The binder covered a patch of polyribonucleotide nucleotidyltransferase built from β-strands and their connecting loops, where exposed methionine, leucine and phenylalanine side chains lay among polar and charged ones. All structures and outcomes described here were computed, and none was measured in the laboratory.

Target sequence: MLSLQINPDKIREVIGSGGKVIQKIVADTGAQIDIEDDGKVFIAAVDKEAAYKALKIIKGIVTDPQPGEVYMGKITRLMNFGAFAEILPGKEGLIHISKLDTKRVEKVEDVVAVGDEVLVKVIEIDRQGRINLSRKDAILDKEKETGKDN

The starting design was a helical minibinder of 91 residues: SEEEYQRLLQALGQYFNGTPEERRRILRELRDYDIEALRRLRRFLRRVLAGEDGSDDPDERRYSYGVASNPEFKKYAREFLRAVEEEIRRR

The two are predicted to dock like this:
């Protein structure tokens, strides 16, 4: 049995209109999910993998990305101006070509392919909820944290 | 017809990513699409270029993002819209 605490304000999003969201999670995973009014969530399944899958989905629903945060993004589509990456279930952002690498990038397909998993930093989220991502900034942040070769 | 529209959306994406020669070919091929698919794309491009958003289609959302964030992509969207409008008028 797994458990997590979510913001009580997010309970509506996990349950969904008419219970549609939580019912889909149950159908997709086979897990049983109980949510208490204070935001405690309990996940039970015969199969441990099913419980972790349900946990991941719920975390994705209740997580709102913020500028400055770093995610493992999965590349979903390439365009000549950049690459789209899914950073949370159902949440996709754009890595502009100027933000794909610390070096200048001539072609997006030279650096990434659909299905690649790359670290990206959230730069901003516009008024319409569009998520701007930077692989360049994520690389630079990681280099600072690990220090230099010396 | 839904299939026809989806093929037309793919052509728009290829137009954005294409060479000048490929873009000219794609515009010529607009003659091969049915009028309803062309009218549907005209509506989409007009909305996006006017700054409107919202779509259940993932490619429409991505193209809307491209138009909002990239001046060259916006230029190509205008070119494509003009060509679609001309093809509709020709018929």
């Amino acid at each position: 049995m797994l458990s997590l605490q979510i913001n009580p304000d997010k309970i509506r999003e996990v349950i969904g209109s008419g219970g549609k969201v939580i019912q889909k999670i149950v159908a997709d995973t086979g897990a049983q999910i109980d949510i208490e009014d204070d935001g405690k969530v309990f996940i039970a399944a015969v199969d441990k993998e099913a419980a972790y899958k349900a946990l991941k989905i719920i975390k994705g629903i209740v997580t709102d990305p913020q500028p400055g945060e770093v995610y493992m993004g999965k590349i979903t589509r390439l365009m000549n101006f950049g690459a789209f990456a899914e950073i949370l279930p159902g949440k996709e952002g754009l890595i502009h070509i100027s933000k794909l690498d610390t070096k200048r990038v001539e072609k997006v397909e030279d650096v990434v392919a659909v299905g690649d998993e790359v670290l990206v930093k959230v730069i901003e989220i516009d008024r319409q909820g569009r998520i701007n991502l930077s692989r360049k900034d994520a690389i630079l942040d990681k280099e600072k944290e690990t220090g230099k070769d010396n | 017809s839904e299939e026809e529209y989806q093929r037309l959306l793919q052509a728009l994406g290829q137009y954005f990513n294409g060479t000048p020669e490929e873009r000219r070919r794609i515009l010529r091929e607009l003659r091969d699409y049915d009028i309803e698919a062309l009218r549907r794309l005209r509506r989409f491009l007009r909305r996006v270029l006017a700054g409107e958003d919202g779509s259940d289609d993932p490619d429409e959302r991505r193209y809307s993002y491209g138009v909002a964030s990239n001046p060259e992509f916006k230029k190509y969207a205008r070119e494509f819209l003009r060509a679609v409008e001309e093809e509709i008028r020709r018929r």

Each variant was made from, and compared with, the incumbent, meaning the best design up to that point.

## Variant 1: R62T

R62T, in binder helix 4, underperformed in silico. A long, positive side chain gave way to a short, β-branched one, but neither design could be placed reliably on the target, so contacts offered no explanation. The starting design remained the incumbent.

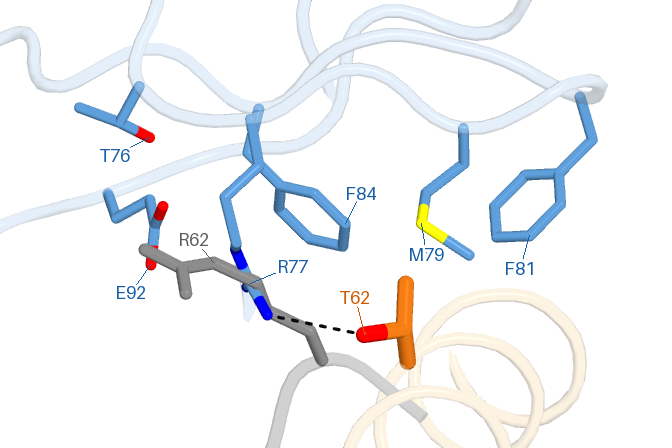
R62T, with the old side chain in gray, the new one in orange, and target residues including R77, M79, F84 and E92 in blue. Each close-up shows one of several predicted models, with close polar atoms joined by dashes; the text counts only contacts that most of the models share.

## Variant 2: F16L and D53E

Together, F16L in helix 1 and D53E in a loop gave a large predicted gain. The binder now took up a well-defined position, in which L16 made no consistent contact and E53 just grazed target Q128. These sparse contacts did not explain the gain, and this comparison could not divide the credit. Both swaps were carried forward.

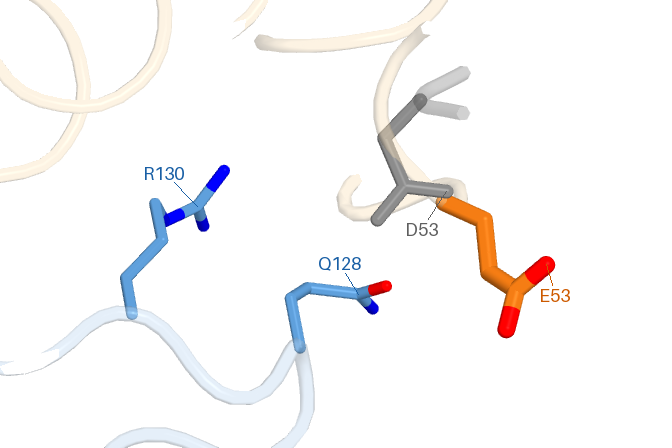
D53E, shown with target Q128 and R130.

## Variant 3: Q14K

Q14K, in helix 1, left predicted affinity about level. Glutamine and lysine each only brushed target N80, so the added charge apparently found little to act on. The incumbent kept Q14.

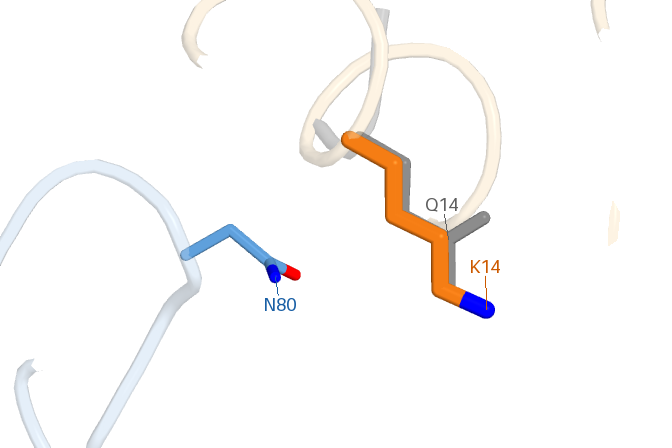
Q14K, shown with target N80.

## Variant 4: G51Q

The loop swap G51Q ranked about the same and was not kept. Both residues hydrogen-bonded to target Q128 through their backbone, an interaction that needs no particular side chain. Elsewhere, binder N70 lost its hydrogen bond to target H96 at no evident net cost.

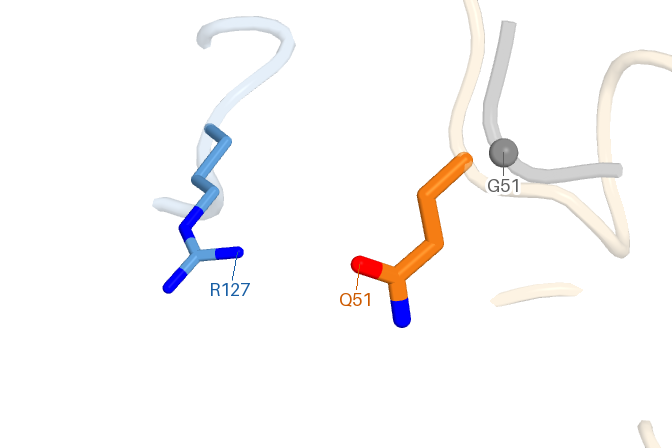
G51Q, shown with target R127.

## Variant 5: N70D

N70D, in the loop after helix 4, was predicted to boost binding. Asparagine had hydrogen-bonded to target H96; aspartate kept that bond and also settled against the histidine. A carboxylate is a strong acceptor for an imidazole NH, which may have made it the better partner. D70 joined the incumbent.

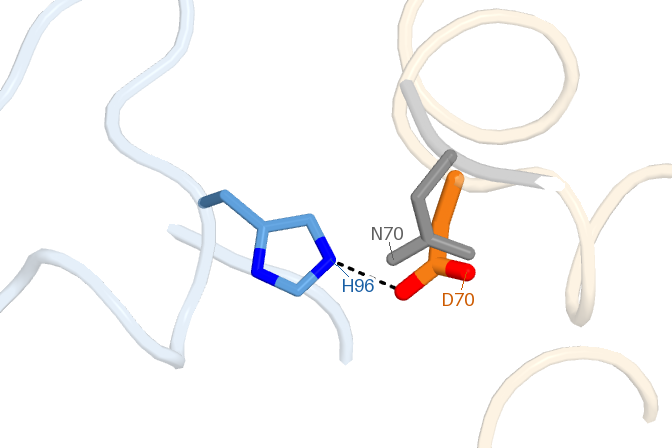
N70D, shown with target H96.

## Variant 6: R62Q and G66F

Combining R62Q and G66F in helix 4 brought a large predicted loss, and the binder's placement became uncertain. R62 had lain across target R77, M79 and F84 and formed a salt bridge with target E92, while G66 had skimmed target F81 and L94. Glutamine could not supply the salt bridge, and a phenyl ring may have crowded the space beside glycine. The two effects could not be separated, and neither swap was kept.

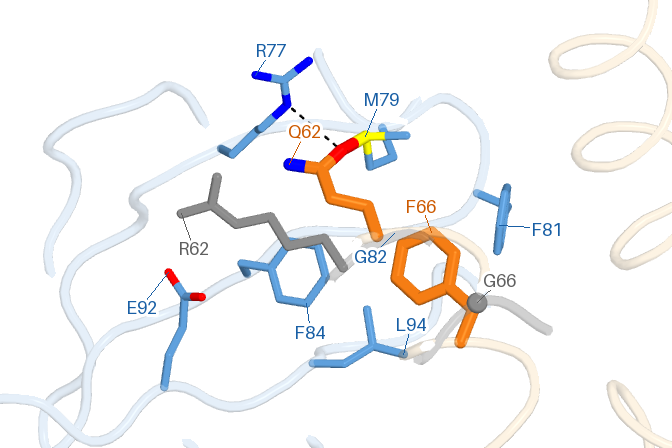
R62Q and G66F, among target residues including R77, M79, F81, F84, E92 and L94.

## Variant 7: G13V

Predicted affinity decreased with G13V, in helix 1. Valine preserved glycine's backbone hydrogen bond to target N80 and added contact with target F81. However, binder Y63 lost touch with that same F81, binder Y65 left target G93, and binder D70 lost its hydrogen bond to target H96. The extra bulk seemingly disturbed more than it contributed, and G13 stayed.

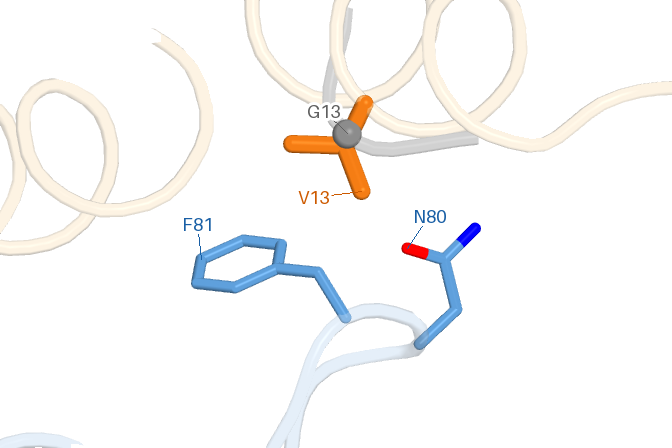
G13V, shown with target N80 and F81.

## Variant 8: Y65Q

Y65Q, in helix 4, outperformed the incumbent in silico. Tyrosine had rested against target F84, G93, L94, R130 and I131 and hydrogen-bonded to the backbone of target E92. The smaller glutamine still lay against L94 and R130, but now hydrogen-bonded to target N132 and the backbone of I131. Binder E53 also came into fuller contact with target Q128. An amide can both donate and accept hydrogen bonds, which probably suited this strand better than a broad ring did. Q65 was carried forward.

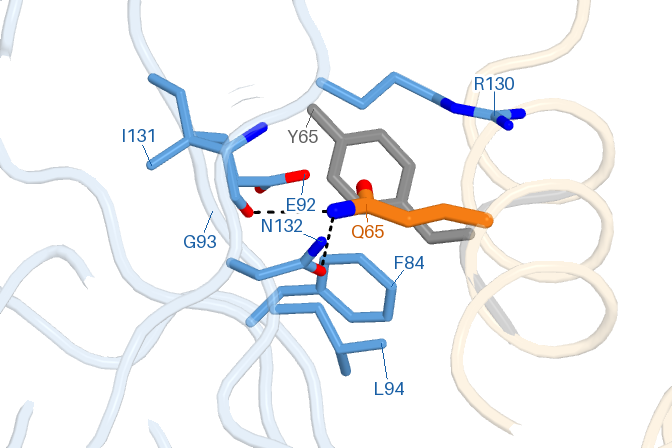
Y65Q, among target residues including F84, E92, L94, R130, I131 and N132.

## Variant 9: Q65M

Q65M, at the same helix 4 position, ranked far worse. Methionine retained the contacts with target L94 and R130 and reached target F84, but the hydrogen bonds to target I131 and N132 disappeared. New contacts between binder N17 and target N80 did not compensate. Since methionine and glutamine are similar in size, the result suggested that polar bonding mattered more here than extra hydrophobic surface. Q65 stayed.

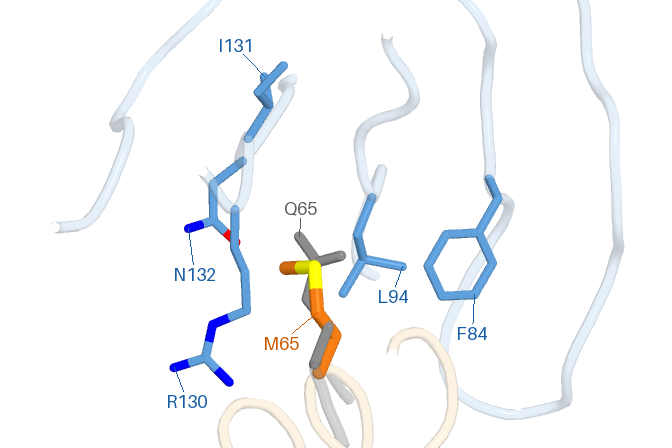
Q65M, shown with target F84, L94, R130, I131 and N132.

## Variant 10: Y63F

Y63F, in helix 4, made no clear difference to predicted binding. Either ring sat against target M79 and F81, suggesting that the aromatic surface did the work and the hydroxyl was dispensable. The incumbent retained Y63.

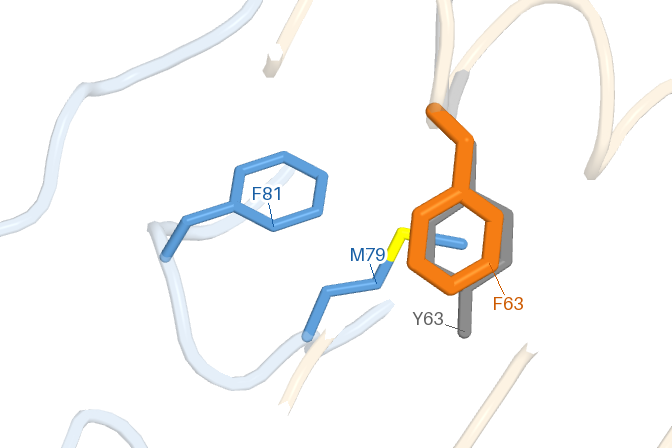
Y63F, shown with target M79 and F81.

## Variant 11: R62L

The helix 4 swap R62L was predicted to diminish binding. Leucine covered target R77, M79 and F84 as arginine had, and it removed a positive charge from beside R77, but it gave up the salt bridge to target E92. That bridge appeared to outweigh the nearby repulsion, a reading consistent with the earlier predicted loss for threonine. R62 was retained.

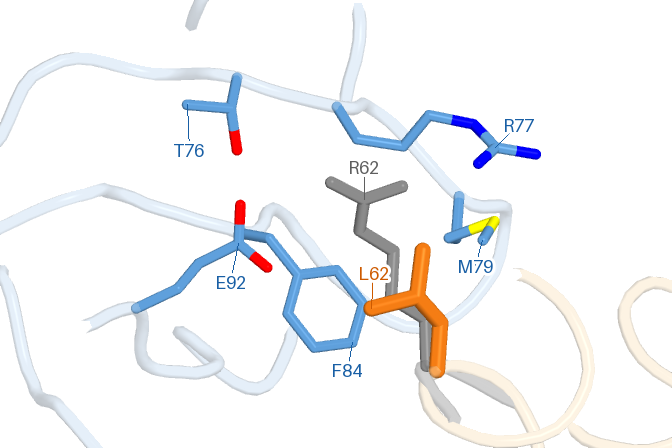
R62L, shown with target T76, R77, M79, F84 and E92.

## Variant 12: N17H

With N17H, in helix 1, the design roughly tied the incumbent in silico. Asparagine's hydrogen bond to the backbone of target N80 was replaced by histidine's contacts with target N80, F81 and I97, and binder L16 also met F81. Added packing plausibly balanced the lost bond. The swap was not adopted.

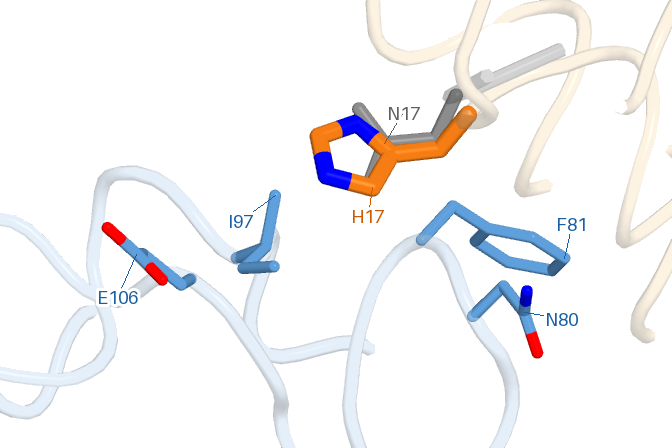
N17H, shown with target N80, F81, I97 and E106.

## Variant 13: E53N

Predicted affinity decreased sharply with the loop swap E53N. Asparagine still touched target Q128, but the binder shifted: its R62 and Y63 both lost contact with target M79, and Y63 also left target F81. The local contact did not explain this, although glutamate's length or charge may have helped hold the binder's orientation. E53 stayed.

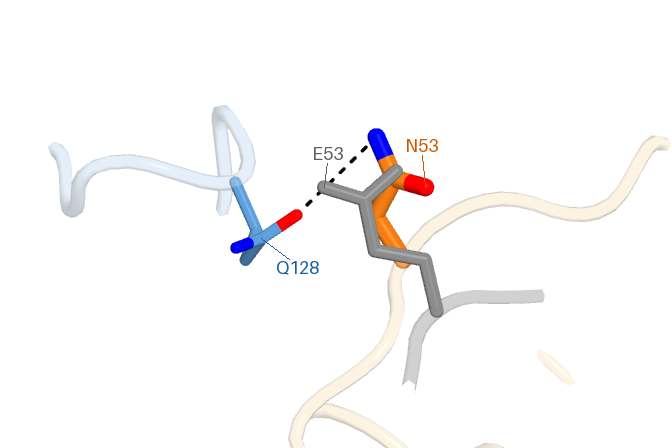
E53N, shown with target Q128.

## Variant 14: L16F

L16F, which restored the starting residue in helix 1, ranked worse. Leucine had made only glancing contact with target F81, whereas phenylalanine pressed against target M79 and formed a backbone hydrogen bond to target N80. Binder N17 gained contacts with both. In exchange, binder R62, Y63 and F73 lost their contacts with target M79, F81 and H96, respectively. The larger ring seemed to engage helix 1 at the expense of helices 4 and 5. This also hinted that leucine had contributed to the predicted gain in variant 2. L16 was kept.

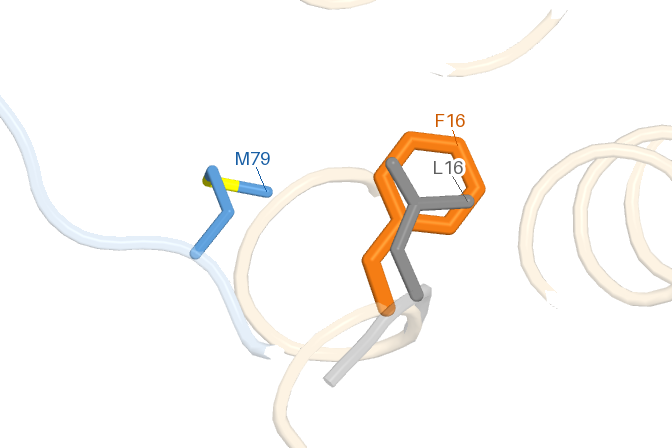
L16F and target M79, with the old binder laid onto the new pose.

## Variant 15: D59G and R62M

D59G and R62M, both in helix 4, together underperformed by a wide margin in silico, and no dependable binding position emerged. D59 had formed a salt bridge with target R77 and touched target M79, while R62 had paired with target E92 and covered R77, M79 and F84. The swaps removed both charges, and glycine may also have loosened the helix, but neither swap could be blamed alone. The incumbent stood.

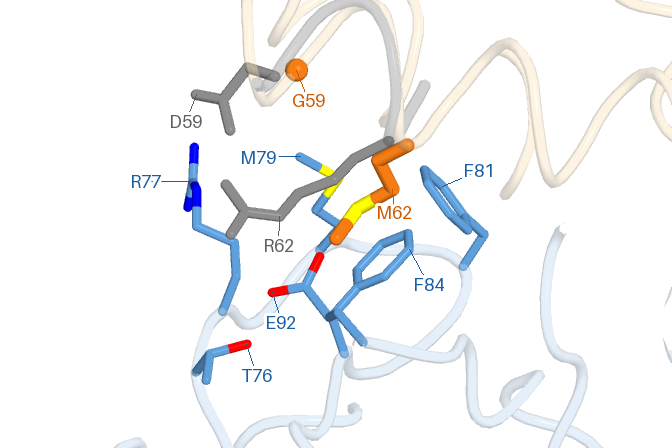
D59G and R62M, with the variant laid onto the earlier design's pose, among target residues including R77, M79, F84 and E92.

## The final design and what the target favored

The best design overall came from variant 8 and carried F16L, D53E, Y65Q and N70D. It ranked far better than the start, and its interface was predicted with confidence.

Final sequence: SEEEYQRLLQALGQYLNGTPEERRRILRELRDYDIEALRRLRRFLRRVLAGEEGSDDPDERRYSQGVASDPEFKKYAREFLRAVEEEIRRR

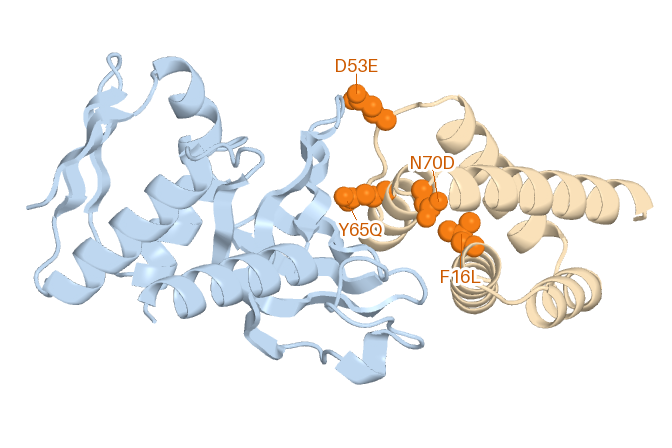
The whole final complex, with the target in pale blue, the binder in pale orange, and side chains that differ from the start as orange spheres.

Helix 4 carried much of the modelled interface. The predictions favored arginine at binder position 62, whose stem covered target M79 and F84 while its charged tip paired with target E92. At position 63, either tyrosine or phenylalanine served against target M79 and F81. At 65 they favored glutamine, hydrogen-bonded to target I131 and N132. Binder D59 paired with target R77, binder S64 hydrogen-bonded to target R130, and binder F73 in helix 5 rested on target F81 and H96, though none of these was swapped alone.

Around this core, the predictions favored aspartate at binder position 70 beside target H96, glutamate at 53 beside target Q128, and modest bulk in helix 1, with glycine at 13 and leucine at 16. Positions 14, 17 and 51 tolerated the swaps tried. The changes to avoid, on these predictions, were removing the charge at 62, replacing the amide at 65 with a hydrophobic group, putting a shorter neutral residue at 53, and enlarging 13 or 16, where new local contacts came with losses across the rest of the interface.